# Fitting an antibody Fv to Helicobacter pylori jhp_0447

A histidine near the end of the chain marked the meeting point of this site, where loops from an antibody's heavy and light chains converged. It belongs to the target, the uncharacterized protein jhp_0447 from Helicobacter pylori, of which the sequence here may be one domain. All structures and binding effects below are computed estimates that experiments would have to confirm.

Target sequence: MPSDLEKPTIIYPCVWDYRVIMTTNDTSVLKELLETYQRPFKLELKNTSKNAKFYSFNVSMEVSNEAERNEIFQKISQLEVVAHAL

Starting Fv: VH: EVQLVQSGAEVKKPGESLKISCKGSGYDFDYVIIGWVRQMPGKGLEWMGMIDFLDDDIRYSPSFQGQVTISADKSITTAYLQWSSLKASDTAMYYCARLDFDSGTHGFDPWGQGTLVTVSS VL: DIVMTQTPLSSPVTLGQPASISCRSSQSFPEGYAKKYFSWLQQRPGQPPRLLIYKASNRASGVPDRFSGSGAGTDFTLKISRVEAEDVGVYYCMQEFQGLATFGGGTKVEIK

A model of the two together, with the target as the first chain:
């Protein structure tokens, strides 16, 4: 939870957590995107909706600066399999 | 029909606690996101934060972090907004709204009817 | 943090004439992102806000076709082709980014 304090100074590089709500549990498209950054990442299923329409994943990955952090978020949020990103 | 019904108007004194509610119906609550919005008298809309019922993720606007608590009880399809110690400046209309990512709109629809909170000595 | 700047603050309009409301975001977003997470709300006097336009240009259910939205990047526009009495109220733009929403300051539309 990167915003526990109002306007904290974020020291880069750091590990950032994205929350990704997907319409499938097939993570191949998401992994392919993350692999373009050529660094380790963690991908964890957090929950599945009762009707299996939605799958919530956490993505942890090192980010080098704010611009890169926001770029990764924006690319994740635009994937067809992603219903919403936080 | 999806509906959000909020708890009734409140008249409180400074220092009192308060918990207001937003009860949803007509959808699966286990994959809903509920946001809270403040509107001070005669003013615009202010985002307070939201709760994702799918994984209990809560996000606060920086201006409201530490000022309020957002929570939910999934068993009765209800989201809550709570103050531990009200101030006169908390006098406002409070709305809840659903973020609809199931239909692909990514918009807040519907909105609750609002809960007027008046805090005065 | 994103700042959304709406103009005008007040738009008095003769019944049946057009109205145009602008919203500018302090942050530019890549192709498609802003469209996906940008919306317009209508708040009639004494009522809660109502979703009017989602994804920058799509009318929400029950919204008449005299309302249209356009724009991309940092600049978005809401148009009402022929203002009716029921269109009186305050209009807000809204941009969501990373679980935070930011509203514009509002534009009051009224019949003169």
């Amino acid at each position: 939870m990167p915003s526990d304090l109002e306007k904290p100074t974020i020291i880069y590089p750091c590990v950032w957590d994205y929350r990704v709500i997907m319409t499938t549990n097939d993570t191949s498209v998401l992994k392919e995107l993350l692999e373009t950054y050529q660094r380790p990442f963690k991908l964890e299923l957090k929950n599945t909706s009762k009707n299996a329409k939605f799958y919530s994943f956490n993505v942890s990955m090192e980010v080098s600066n704010e611009a890169e952090r926001n770029e990764i978020f924006q690319k994740i949020s635009q994937l067809e399999v992603v219903a919403h990103a936080l | 029909e999806v509906q959000l019904v909020q708890s009734g108007a409140e008249v409180k004194k400074p220092g009192e606690s308060l918990k207001i509610s937003c009860k949803g119906s007509g959808y699966d609550f286990d994959y809903v996101i509920i946001g809270w919005v403040r509107q001070m008298p005669g003013k615009g809309l202010e985002w307070m934060g939201m709760i994702d019922f799918l994984d209990d993720d809560i996000r606060y606007s920086p201006s409201f972090q530490g000022q309020v608590t957002i929570s939910a009880d999934k068993s009765i399809t209800t989201a809550y907004l709570q103050w531990s110690s009200l101030k006169a400046s908390d006098t406002a209309m409070y709305y809840c709204a659903r973020l609809d990512f199931d239909s692909g709109t990514h918009g807040f629809d519907p909105w609750g009817q609002g809960t007027l909170v008046t805090v005065s000595s | 943090d994103i700042v959304m700047t709406q103009t005008p603050l007040s738009s008095p309009v003769t019944l049946g004439q057009p109205a145009s409301i602008s919203c500018r975001s302090s942050q530019s977003f890549p192709e498609g992102y802003a469209k996906k997470y940008f919306s317009w709300l209508q708040q009639r006097p004494g009522q809660p806000p109502r979703l009017l336009i989602y994804k920058a240009s799509n009318r929400a259910s029950g919204v008449p076709d005299r309302f249209s939205g356009s724009g991309a990047g940092t600049d978005f526009t809401l148009k009402i082709s022929r203002v009716e009495a029921e269109d009186v109220g305050v209009y807000y733009c809204m941009q969501e980014f990373q679980g935070l929403a930011t509203f514009g300051g509002g534009t009051k539309v009224e019949i003169k």

Numbering is sequential along each chain, without an antibody scheme. Binder residues are marked heavy or light, and all others belong to the target. At the start, the heavy chain covered the strands and loop around Arg19 and Phe54, the light chain lay along the helix bearing Phe73 and Gln74, and both reached that histidine, His84. Each trial made one swap in the reference, the best design up to that point.

Trial 1. Light E96N, in CDR-L3, scored level with the reference and was not kept. The glutamate had hydrogen-bonded to target His84, which the shorter asparagine hardly reached. That bond seemed dispensable, although shifts in heavy-chain contacts may have masked a cost.

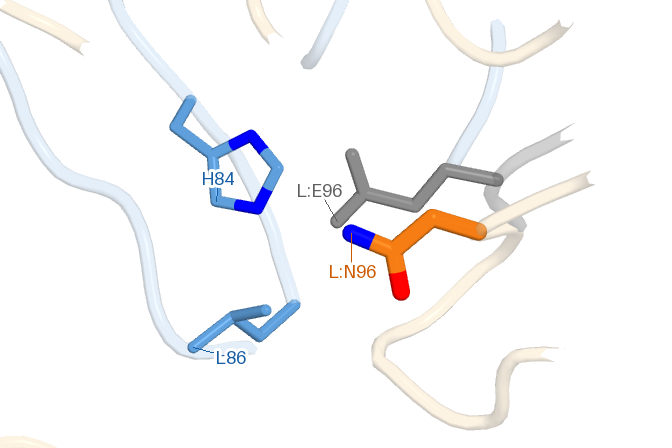
Light E96N near target His84 and Leu86, with the old side chain in gray, the new one in orange and target residues in blue. In every panel, a dashed line is a polar contact in that particular model; the discussion ignores those that don't recur across predictions.

Trial 2. Heavy D52S, in CDR-H2, gave a predicted gain and became the reference. The aspartate had only grazed target Ile21 and Leu86, and the serine made no lasting contact. Nearby, however, heavy Ile33 now met Leu86 and heavy Leu54 met Ile21, while some packing elsewhere lapsed. Removing a charge beside this hydrophobic patch probably let the nonpolar neighbors settle onto it.

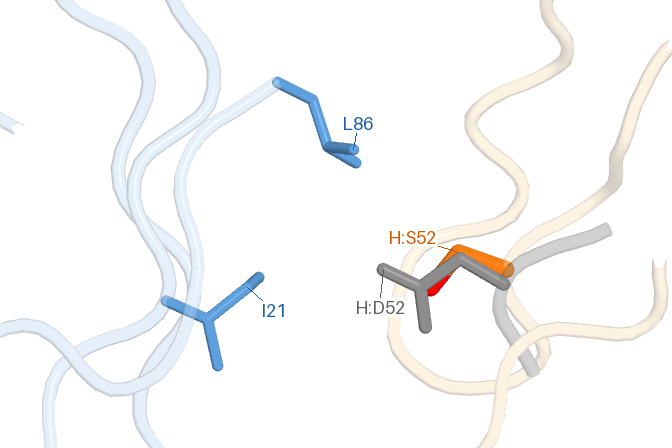
Heavy D52S with target Ile21 and Leu86.

Trial 3. Light G32K, in CDR-L1, left the prediction essentially unchanged, so the glycine stayed. It had made no consistent contact, and the lysine merely brushed target Gln78. The long, charged side chain apparently found little to hold at this end of the helix.

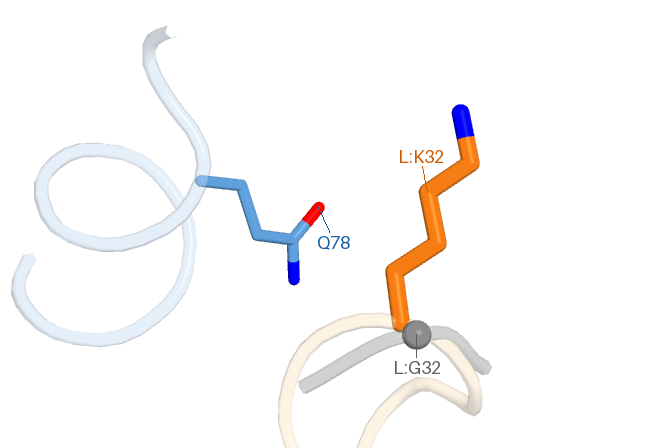
Light G32K with target Gln78.

Trial 4. For light P30D, also in CDR-L1, the predicted effect was slightly positive, and the swap was carried forward. Proline had rested against target Gln74, whereas aspartate hydrogen-bonded to it through its backbone. Light Phe29 and light Tyr33 also gained contact with Gln74. Proline restricts the backbone and lacks an amide hydrogen, so the benefit may have owed more to its removal than to the new charge.

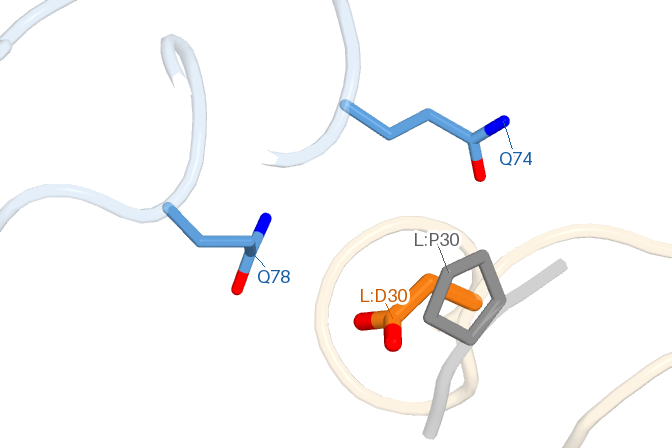
Light P30D with target Gln74 and Gln78.

Trial 5. Light Q98M, in CDR-L3, scored slightly above the reference and replaced it. Glutamine had hydrogen-bonded to target Asn70 and touched Phe73. Methionine gave up the bond, kept Phe73, and reached Trp16, Tyr18 and Arg69. Its flexible, nonpolar side chain plausibly suited this largely aromatic cluster better than an amide did.

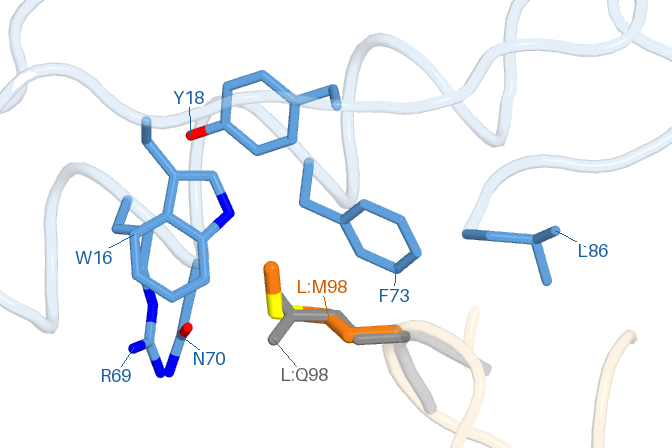
Light Q98M with target Trp16, Tyr18, Arg69, Asn70 and Phe73.

Trial 6. Light M98D brought a slight predicted loss, and the methionine was retained. Aspartate formed a salt bridge with target Arg69 but surrendered the contacts with Trp16, Tyr18 and Phe73. Together with the glutamine result, this suggested that covering the rings was worth a little more than a polar link at their edge.

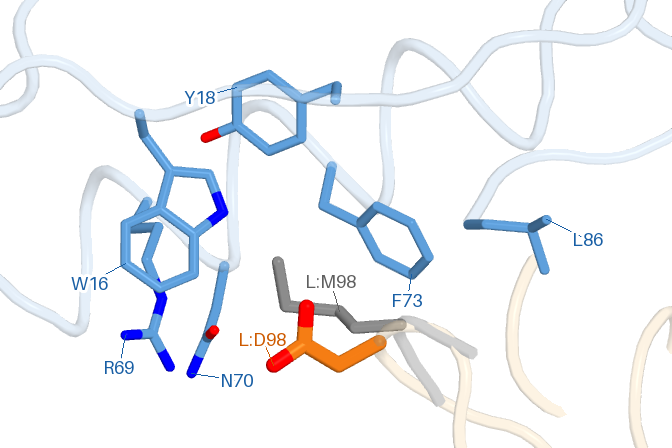
Light M98D with target Trp16, Tyr18, Arg69 and Phe73.

Trial 7. Heavy F101T, in CDR-H3, was slightly disfavored by the calculation and was dropped. Phenylalanine had spanned target Ile21, Phe54 and His84, while threonine reached only Phe54 and Ala83. The contacts gained by heavy Ile33 and heavy Leu54 in trial 2 also disappeared. A small polar side chain probably left this hydrophobic surface underfilled.

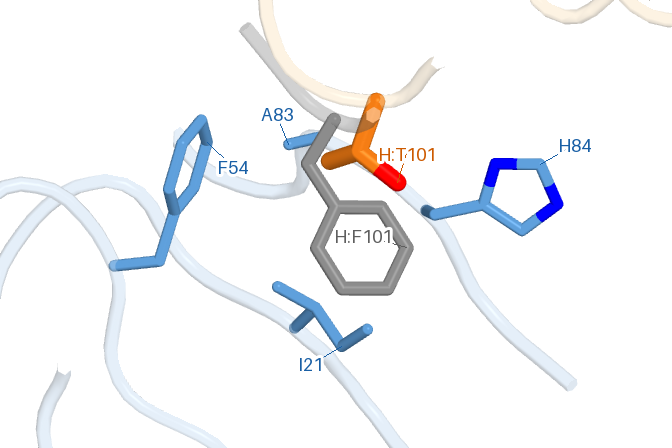
Heavy F101T with target Ile21, Phe54, Ala83 and His84.

Trial 8. Heavy D102F, next along the same loop, made no clear difference to the prediction, and the reference stood. Aspartate had formed a salt bridge with target Lys53 and leaned on Phe54. Phenylalanine lay against both without the charge pairing, and heavy His106 lost its hold on Ala83 and His84. New packing may have roughly offset these losses.

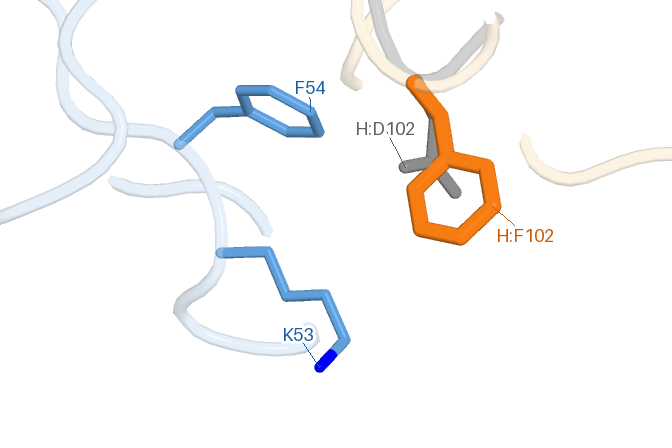
Heavy D102F with target Lys53 and Phe54.

Trial 9. Heavy D55E, in CDR-H2, scored below the reference and was discarded. Glutamate preserved the aspartate's salt bridge to target Arg19 and hydrogen bond to Ser56. However, it no longer packed against Ser56, and heavy Asp57 lost its packing with Arg19. The extra methylene seemed to disturb a close fit, even with the charge intact.

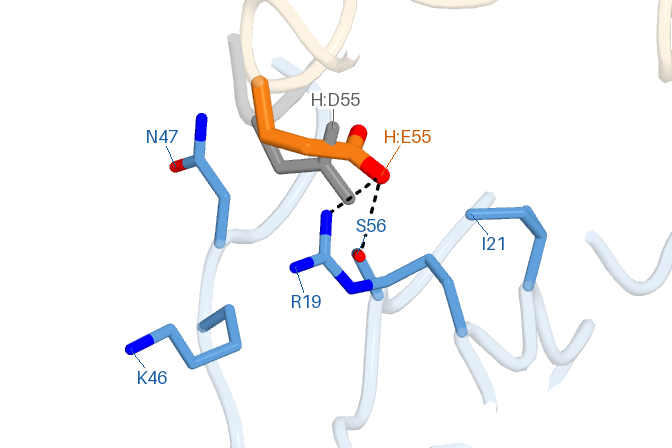
Heavy D55E with target Arg19, Ile21 and Ser56.

Trial 10. The predicted effect of light G99M, in CDR-L3, was negative, so the glycine remained. Methionine made firm contact with target Leu86, which glycine had scarcely reached. Meanwhile heavy Arg59 lost its packing on that leucine, and heavy His106 lost its bond to Ala83. The added bulk may have displaced a useful neighbor, or the loop may have needed glycine's flexibility.

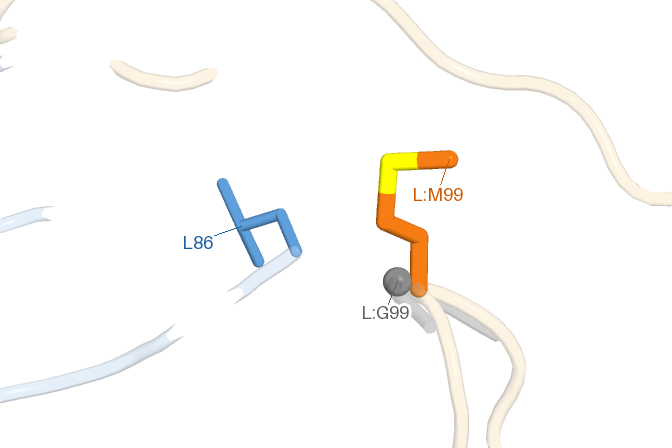
Light G99M with target Leu86.

Trial 11. Heavy F101Y came out about even in the calculation and was not adopted. Tyrosine covered target Ile21, Phe54 and His84, just as phenylalanine had. Set beside the threonine result, this pointed to the large ring as the useful feature, with the hydroxyl adding no net benefit.

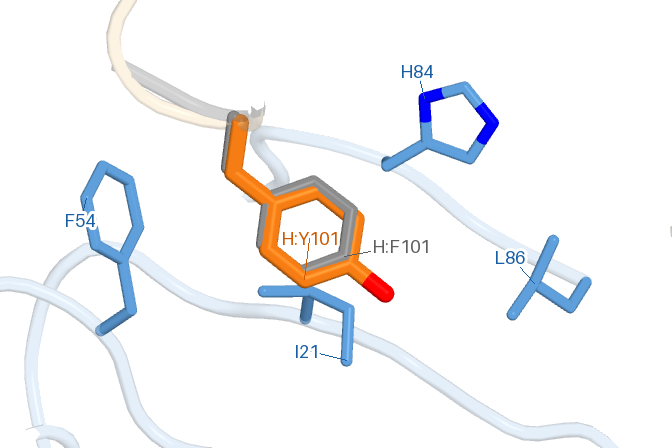
Heavy F101Y with target Ile21, Phe54, His84 and Leu86.

Trial 12. Heavy H106G, in CDR-H3, was neutral in the prediction, leaving the reference in place. Histidine had hydrogen-bonded to the backbone of target Ala83 and rested on His84, whereas glycine only skimmed His84. Light Met98 also lost Trp16 and Tyr18, while heavy Tyr31 and heavy Leu54 gained contacts. These changes did not readily explain why deleting the side chain cost so little.

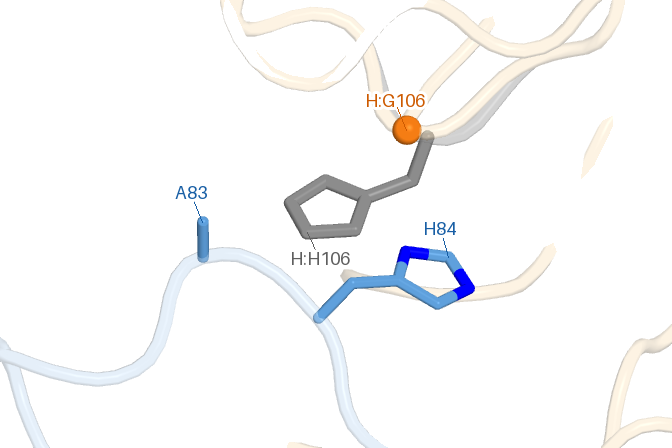
Heavy H106G with target Ala83 and His84.

Trial 13. Heavy D102N scored about the same as the reference and was set aside. Asparagine, similar in shape to aspartate but uncharged, kept the contact with target Phe54 and lost the salt bridge to Lys53. As with phenylalanine here, the bridge appeared to matter little, perhaps because water competes well for surface charges.

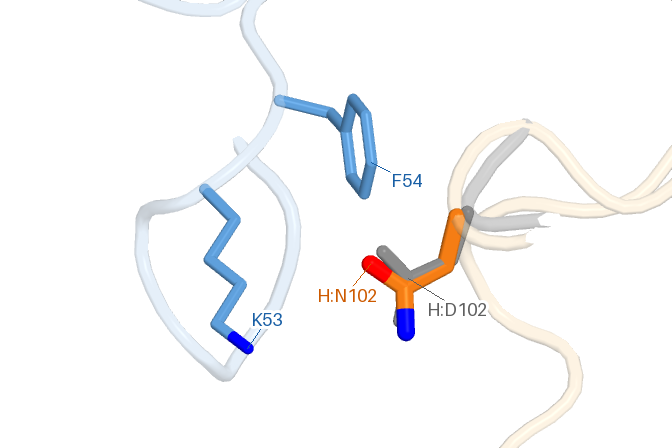
Heavy D102N with target Lys53 and Phe54.

Trial 14. Light D30P, restoring the starting residue, produced a slight predicted loss, and the aspartate stayed. In the reference it touched target Gln74, bonded to it through the backbone, and also hydrogen-bonded to Gln78. Proline kept only the packing, and light Tyr33 lost its packing against both glutamines. This agreed with trial 4 in suggesting that hydrogen bonds helped seat the loop on the helix.

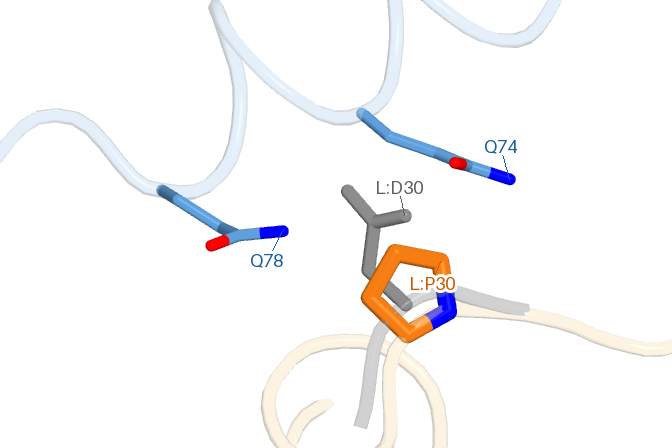
Light D30P with target Gln74 and Gln78.

Trial 15. Heavy D55L was disfavored by the calculation and was not kept. Leucine touched target Arg19, Val20, Ile21 and Leu86, but could form neither the aspartate's salt bridge to Arg19 nor its hydrogen bond to Ser56. Heavy Asp57 again lost its packing on Arg19. Considered alongside glutamate, the position seemed to need both a negative charge and a short reach.

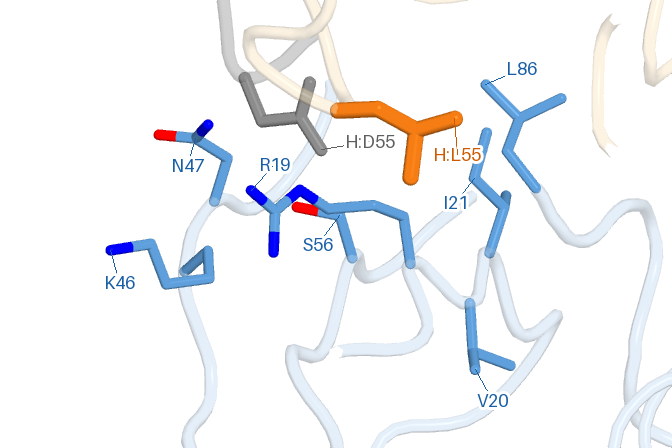
Heavy D55L with target Arg19, Val20, Ile21, Ser56 and Leu86.

The best design was the reference established in trial 5, carrying heavy D52S + light P30D + light Q98M. It scored far above the starting Fv, and its interface was predicted with confidence.

Final Fv: VH: EVQLVQSGAEVKKPGESLKISCKGSGYDFDYVIIGWVRQMPGKGLEWMGMISFLDDDIRYSPSFQGQVTISADKSITTAYLQWSSLKASDTAMYYCARLDFDSGTHGFDPWGQGTLVTVSS VL: DIVMTQTPLSSPVTLGQPASISCRSSQSFDEGYAKKYFSWLQQRPGQPPRLLIYKASNRASGVPDRFSGSGAGTDFTLKISRVEAEDVGVYYCMQEFMGLATFGGGTKVEIK

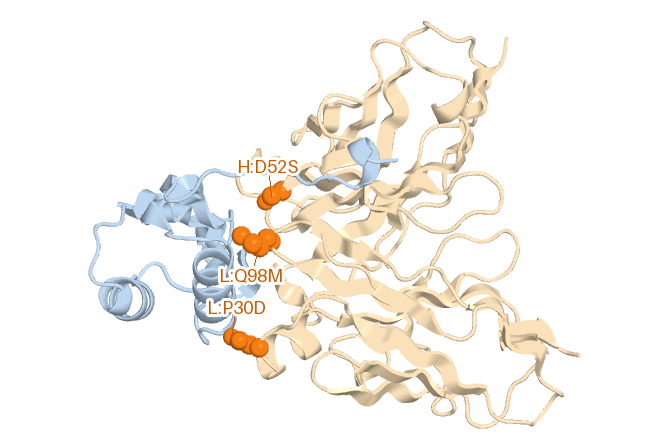
The whole final complex, with the target in pale blue, the binder in pale orange and the side chains of heavy D52S + light P30D + light Q98M as orange spheres.

On the target's strands, the predictions favored a short acid at heavy 55, facing Arg19 and Ser56, and an aromatic ring at heavy 101, across Ile21, Phe54 and His84. They preferred a small, uncharged serine at heavy 52, beside Ile21 and Leu86. On the helical side, they leaned toward methionine at light 98, against Trp16, Tyr18 and Phe73, and a hydrogen-bonding aspartate at light 30, by Gln74 and Gln78. Light 32, light 96, heavy 102 and heavy 106 tolerated the swaps tried without improving.

The clearest things to avoid, according to the predictions, were lengthening the acid at heavy 55, replacing it with leucine, and putting bulk in place of light Gly99. Smaller penalties came with proline at light 30, aspartate at light 98 and threonine at heavy 101. Overall, the calculation favored nonpolar cover for the target's hydrophobic patches and a closely fitted negative charge at Arg19.